# Design review: a minibinder for the Oleidesulfovibrio molybdenum-pterin binding protein

The starting design was a 65-residue helical minibinder that lay with its second and third helices, and their adjoining loops, against the molybdenum-pterin binding protein of Oleidesulfovibrio. All structures and binding effects described here were computed, not measured.

Target sequence: METSARNTFSGTVTAVTSSAVQSEVVITTASGNQIVTTITNNSRDRLGIAVGKKATALVKAPFVMLEKAAEPSPTSARNAFAGTVTGTIADEVVTEVNGTLQDGTPVCAVITTASAKKLGVEKGAKFIFFFKAPSPILVMD

Starting binder: GEEEALGLLEEFAPEELREEAAEAVRYIFANGVRPDRAEKALRRLIMDDVPEADFQRIMAAVKEN

Backbone model:
């Protein structure tokens, strides 16, 4: 599947917790990373979401945020992964940050160049890459 | 102008993208970034999460330099 989303997390649905209007879906990758996403109940039903189904979470690069820390800070963001910057592509306004999570999964963020400079983004630097539960787009196999 | 562009971002951009996009707009005005480079950068920050017509309104405000 070709998309403009730069981040792909494939695995199996291991939990679905539903309220009256929306469902929280957990996808567990082969390496054990857990991606938490929130979708409408209508989307859950239309996509056939159920525990045991294979699914892919797509996350667009601008939705991925960076924290300069060894461990995630307490935040409302449900998805946070330690990783290392492998490279950057920058112009005067925006910086694309490419990284690798601890399990080898590639990750990509797009932030302002001002933010990248403030955080000390450079190859080899360690960051927490994080995003909110509503940000992923779910695709079923 | 800057104030108009920031107001349009507040109105049209998803909440998750607003702060970085606003920072980019402030930088663009403070440094006189060329309109074509400004447009490219803003498209990378908000992608297809703002309808094209609304994005063009934002860009019109940016280009009023």

Binder residues Y27, I28, V33, A41 and L45 covered a nonpolar patch around target V93 and V94, while binder E16, L17, M47 and D49 gathered around target P62 and F63. Binder E20 and E23 hydrogen-bonded to target T112 and S115. Salt bridges joined binder R37 to target E92, binder R44 to target E96, and binder D48 and D49 to target K60.

## 1. E10D+E23D

E10D+E23D probably impaired binding, and by a large predicted margin. Binder E10, in helix 1, had no steady target contact, whereas E23, in helix 2, had hydrogen-bonded to target T112 and S115. The mutant could not be placed reliably on the target. Aspartate is one methylene shorter than glutamate and may have fallen short of those hydroxyls, though the two swaps were not separated. The starting design remained the current lead.

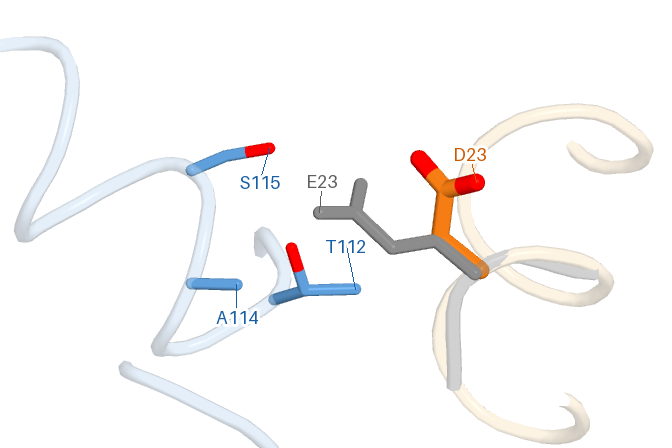
E23D near target T112, A114 and S115, with the old side chain in gray, the new one in orange and target residues in blue. Only one of the repeated predictions is pictured each time, with dashes for its possible hydrogen bonds; the text goes by what most predictions agree on, which may be fewer bonds.

## 2. E20D+Y27F

E20D+Y27F, in helix 2 of the binder, was predicted to favor binding. D20 still rested against target T112 but gave up the hydrogen bonds to T112 and S115. F27 covered target E92 and V93 as the tyrosine had, suggesting that the ring did not need its hydroxyl. Binder E23 also lost its bond to target S115, and binder L45 its contact with target I111. These losses did not explain the gain, and neither swap could be credited alone. The mutant became the current lead.

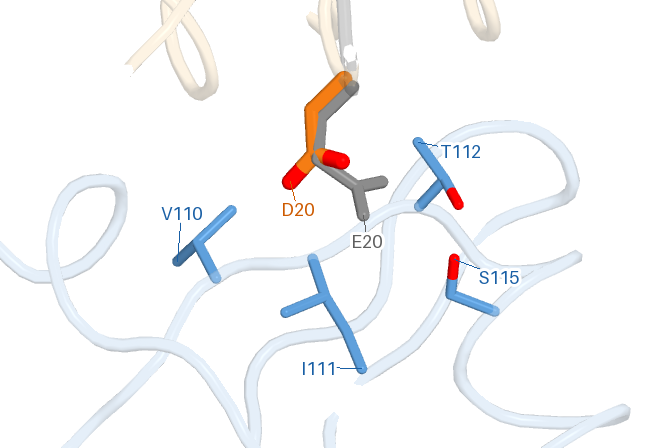
E20D beside target V110, I111, T112 and S115.

## 3. A41L+D49G

The binder was given A41L+D49G, and the predicted result was a steep decline. A41, in helix 3, had sat against target V93 and V94, while loop residue D49 had paired with target K60 and leaned on F63. No dependable binding arrangement emerged. Leucine may have been too bulky for the space by the valines, and glycine removed a charge partner for the lysine. Either could have been responsible, and both were dropped.

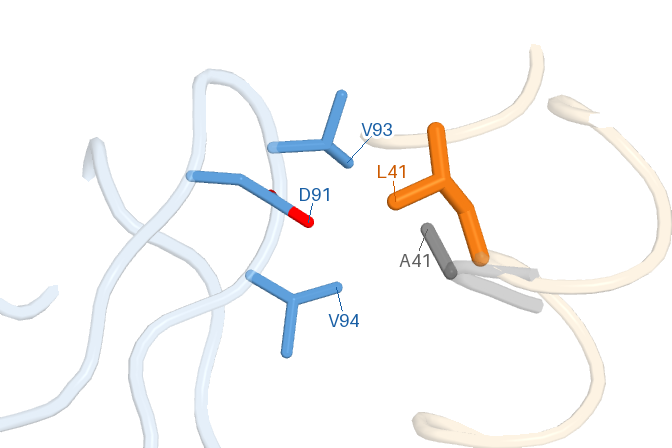
A41L beside target D91, V93 and V94.

## 4. L17K+A24P

For L17K+A24P, the computed change in binding was a large decrease. Both positions lay in helix 2, where L17 had covered target P62 and F63 and A24 had only grazed target V93 and T112. The mutant's position on the target was uncertain. Lysine would bring a charge to a nonpolar surface, and proline, lacking a backbone amide hydrogen, could distort the helix. Neither was kept.

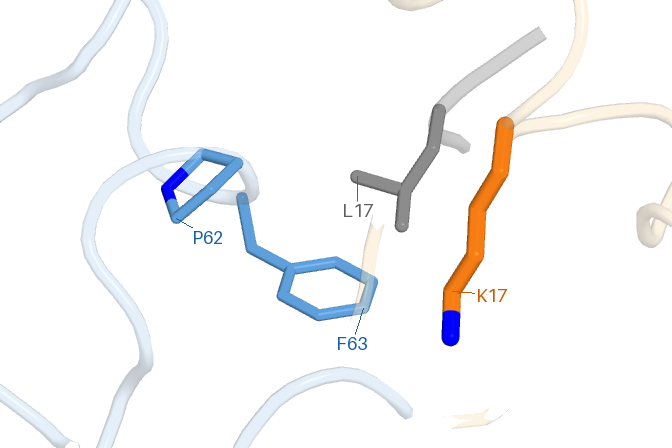
L17K near target P62 and F63, with the mutant laid onto the earlier design's pose.

## 5. R37K

R37K was a probable wash, with predicted binding about level with the current lead. In helix 3, R37 had formed a salt bridge with target E92, which the lysine only brushed. Meanwhile, binder E23 regained its hydrogen bond to target S115. Either the salt bridge contributed little or the regained bond offset its loss. The current lead kept arginine.

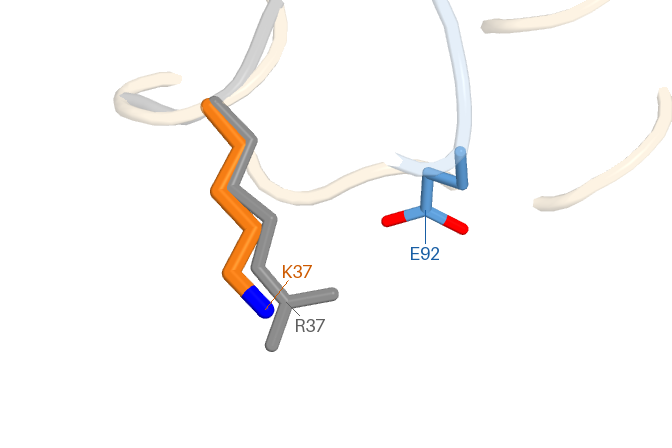
R37K beside target E92.

## 6. V33G

V33G, in the loop between binder helices 2 and 3, strongly disfavored binding in the prediction. Valine had nestled against target E92 and V93, but glycine made no lasting contact. Binder A41 also lost touch with target V94, although binder R37 gained packing against target E92. The valine probably helped bury the nonpolar patch, and a flexible glycine may also have loosened the loop. V33 stayed.

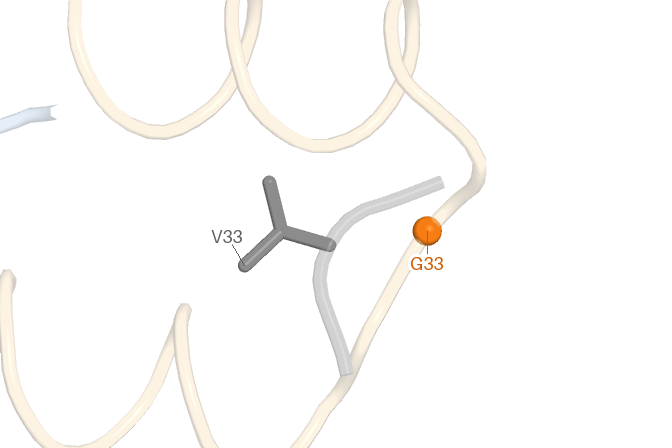
V33G, with the old binder laid onto the new pose and no target residue close enough to be drawn.

## 7. E23L+A41M

With E23L+A41M introduced, modelled binding declined sharply. Binder E23 had hydrogen-bonded to target T112, and binder A41 had fitted against target V93 and V94. The mutant gave no trustworthy pose. Leucine's side chain cannot form that hydrogen bond, and methionine may have crowded the valines. This was the second large loss involving a bigger residue at position 41, though each came with another swap. The pair was discarded.

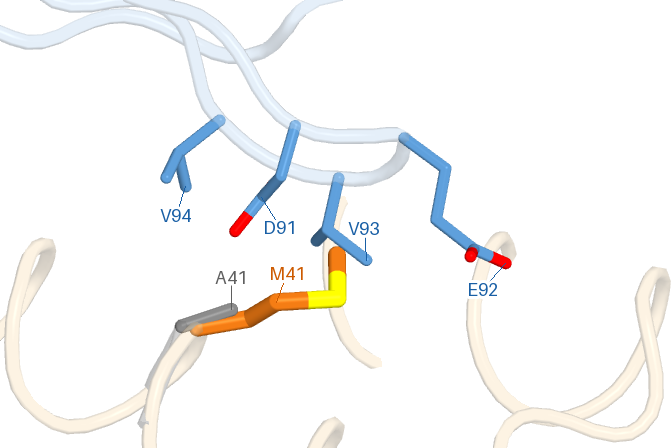
A41M near target D91, E92, V93 and V94, with the mutant laid onto the earlier design's pose.

## 8. D48E

The predicted change for D48E was a decrease in binding. This binder loop position formed a salt bridge with target K60 both before and after the swap, so the contacts did not account for the result. The longer, more flexible glutamate may have been costlier to hold in place. The current lead retained D48.

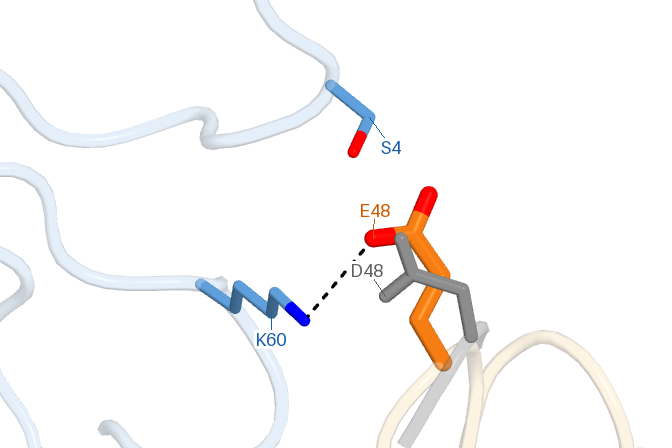
D48E beside target S4 and K60.

## 9. I28W

I28W came out as a probable impairment, and a large one in the prediction. In the current lead, this helix 2 isoleucine only skimmed target V93, yet with tryptophan there the binder found no convincing placement. A light contact need not mean spare room: the indole may have collided with the target or disturbed the binder's own packing. I28 was kept.

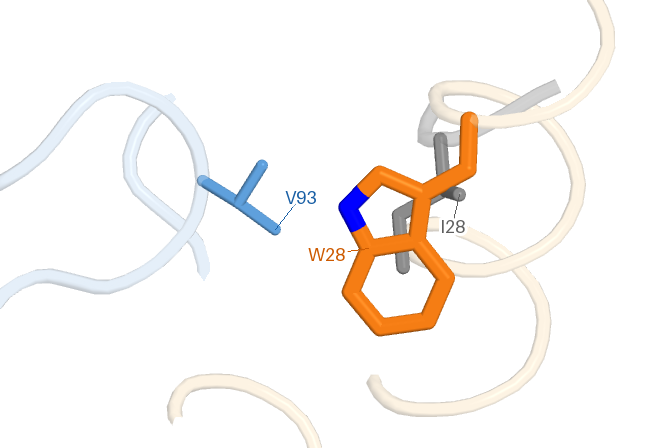
I28W beside target V93.

## 10. E23L

E23L alone, on the binding face of helix 2, was predicted to disfavor binding. Glutamate had both packed against and hydrogen-bonded to target T112, whereas leucine scarcely reached it. A new salt bridge between binder R44 and target D91 apparently did not compensate, and E23 stayed. The target's hydroxyl seemed to need a polar partner here. The loss was milder than with E23L+A41M, which implied that methionine at position 41 had added harm of its own.

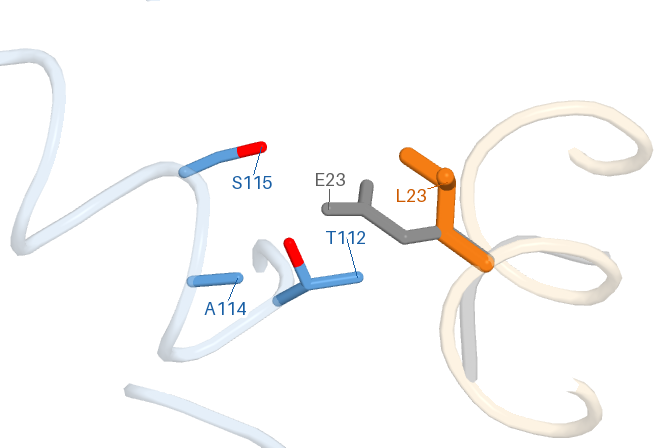
E23L beside target T112, A114 and S115.

## 11. D20I+R37P

The binder received D20I+R37P, and computed binding declined. Position 20 shifted its packing from target T112 to I111, and P37 lost the salt bridge to target E92, keeping only a glancing contact. Farther off, binder M47 came away from target S4, K60 and P62, while binder R44 gained a bridge to target D91. Since R37K had lost the E92 bridge without evident cost, proline's effect on helix 3 or the branched isoleucine at position 20 seemed likelier causes. Neither swap was carried forward.

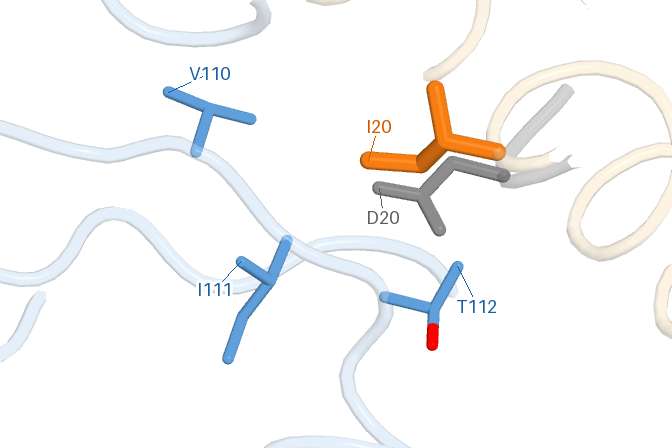
D20I beside target V110, I111 and T112.

## 12. M47N+D49W

M47N+D49W registered a decrease in predicted binding. In the loop after helix 3, N47 held none of methionine's contacts with target S4, K60 and P62. W49 still lay against target F63 but could not pair with K60. Losing that charge pair was a plausible cause, consistent with A41L+D49G, though neither mutant isolated position 49. The current lead was unchanged.

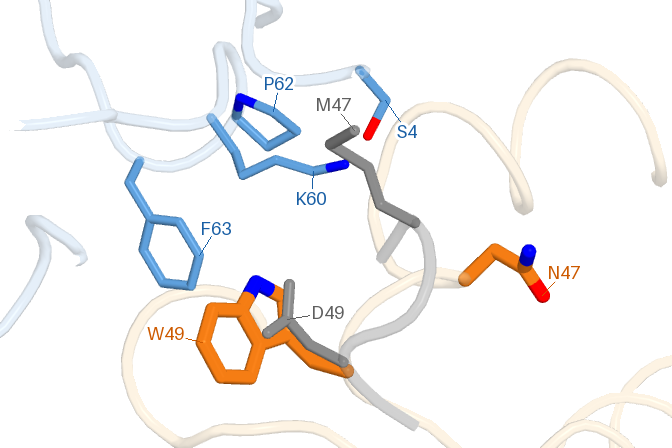
M47N and D49W beside target S4, K60, P62 and F63.

## 13. D20S+K40R

D20S+K40R was a probable improvement, according to the prediction. Serine touched target T112 only lightly where aspartate had packed against it, and binder E23 recovered its hydrogen bond to target S115. Position 40, in helix 3, had no stable target contact as either lysine or arginine. A small residue at position 20 may have let E23 settle better, but that bond had also returned in R37K without benefit, and a contribution from R40 could not be excluded. Both swaps entered the current lead.

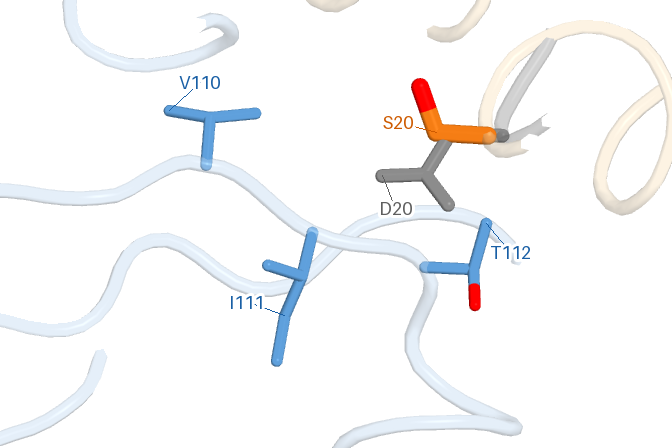
D20S beside target V110, I111 and T112.

## 14. E23D+A41G

E23D+A41G, spanning both contact helices of the binder, heavily disfavored modelled binding. D23 lost the hydrogen bonds to target T112 and S115, and G41 made only faint contact with target D91, V93 and V94. Binder F27 and V33 also slipped off target V93, and binder M47 off target K60. Aspartate again appeared too short, while glycine removed a well-fitted methyl group and may have weakened helix 3. Their shares could not be separated, and both were dropped.

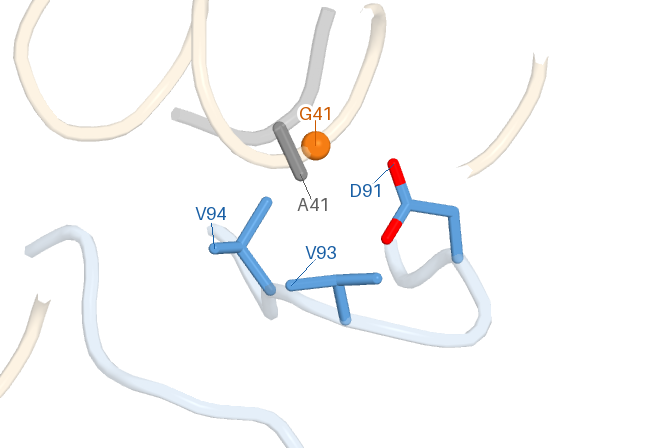
A41G beside target D91, V93 and V94.

## 15. F27V+I28R

After F27V+I28R was made in helix 2, expected binding fell steeply. F27 and I28 had both pressed on target V93 in the current lead. V27 merely grazed target E92, and R28 found no consistent partner. Binder L45 gained contacts with target V110 and I111, but uncovering V93 probably outweighed them. Valine lacks the reach of an aromatic ring, and charged arginine is a poor match for a nonpolar surface. Neither was adopted.

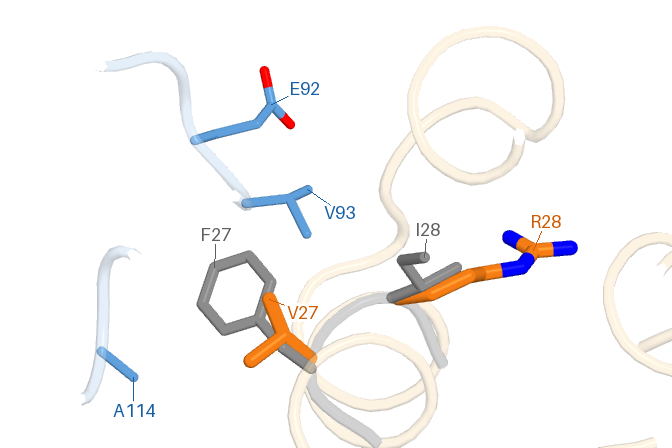
F27V and I28R beside target E92, V93 and A114.

## 16. M47G

For M47G, the computed change was an increase in binding. Glycine gave up the loop methionine's contacts with target S4, K60 and P62, and neighboring binder D48 lost its salt bridge to K60. The contacts therefore offered no explanation. Glycine's backbone freedom may have let the loop leave helix 3 with less strain. The result also suggested that lost M47 contacts had not by themselves caused the earlier declines. The swap was kept.

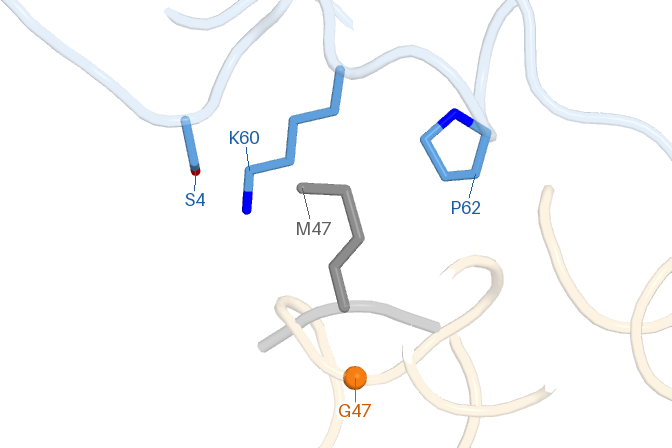
M47G beside target S4, K60 and P62.

## The final design and what the target wants

The best design was mutant 16, which carried E20S+Y27F+K40R+M47G relative to the start. It was predicted to bind far better than the starting design, and its interface was modelled with confidence.

Final binder: GEEEALGLLEEFAPEELRESAAEAVRFIFANGVRPDRAERALRRLIGDDVPEADFQRIMAAVKEN

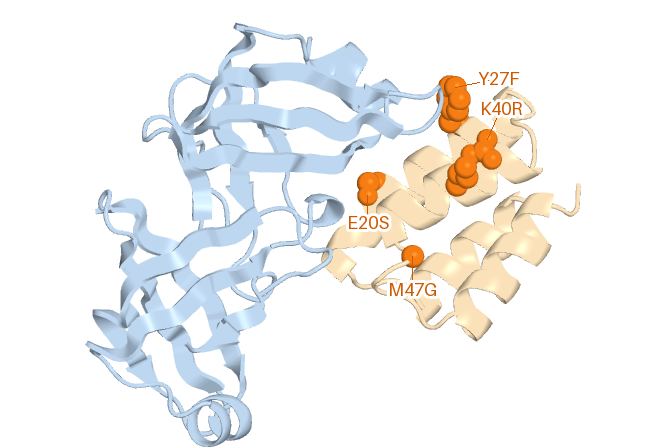
The whole final complex, with the target in pale blue, the binder in pale orange and side chains that differ from the start as orange spheres.

The predictions favored a close nonpolar fit around target V93 and V94, supplied by binder F27, I28, V33, A41 and L45. Size appeared to matter in both directions: V33G and I28W each caused a large predicted loss, and every mutant that enlarged or shrank A41 fared badly, though always alongside another swap. Binder R44 bordered this patch, packing against target V94 and pairing with D91 and E96.

At target T112 and S115, the predictions favored a long hydrogen-bond acceptor, binder E23, over leucine or aspartate. Around target P62 and F63, the favored designs kept nonpolar binder L17, with E16 alongside and acidic D49 facing target K60. Aspartate was preferred to glutamate at binder position 48.

Small residues suited binder positions 20 and 47 in the best design, and position 37 tolerated lysine, so not every starting contact needed preserving. The predictions argued against crowding or uncovering the target's valines and, more tentatively, against placing charges on its nonpolar patches, removing the acid at binder position 49, or putting proline in the contact helices.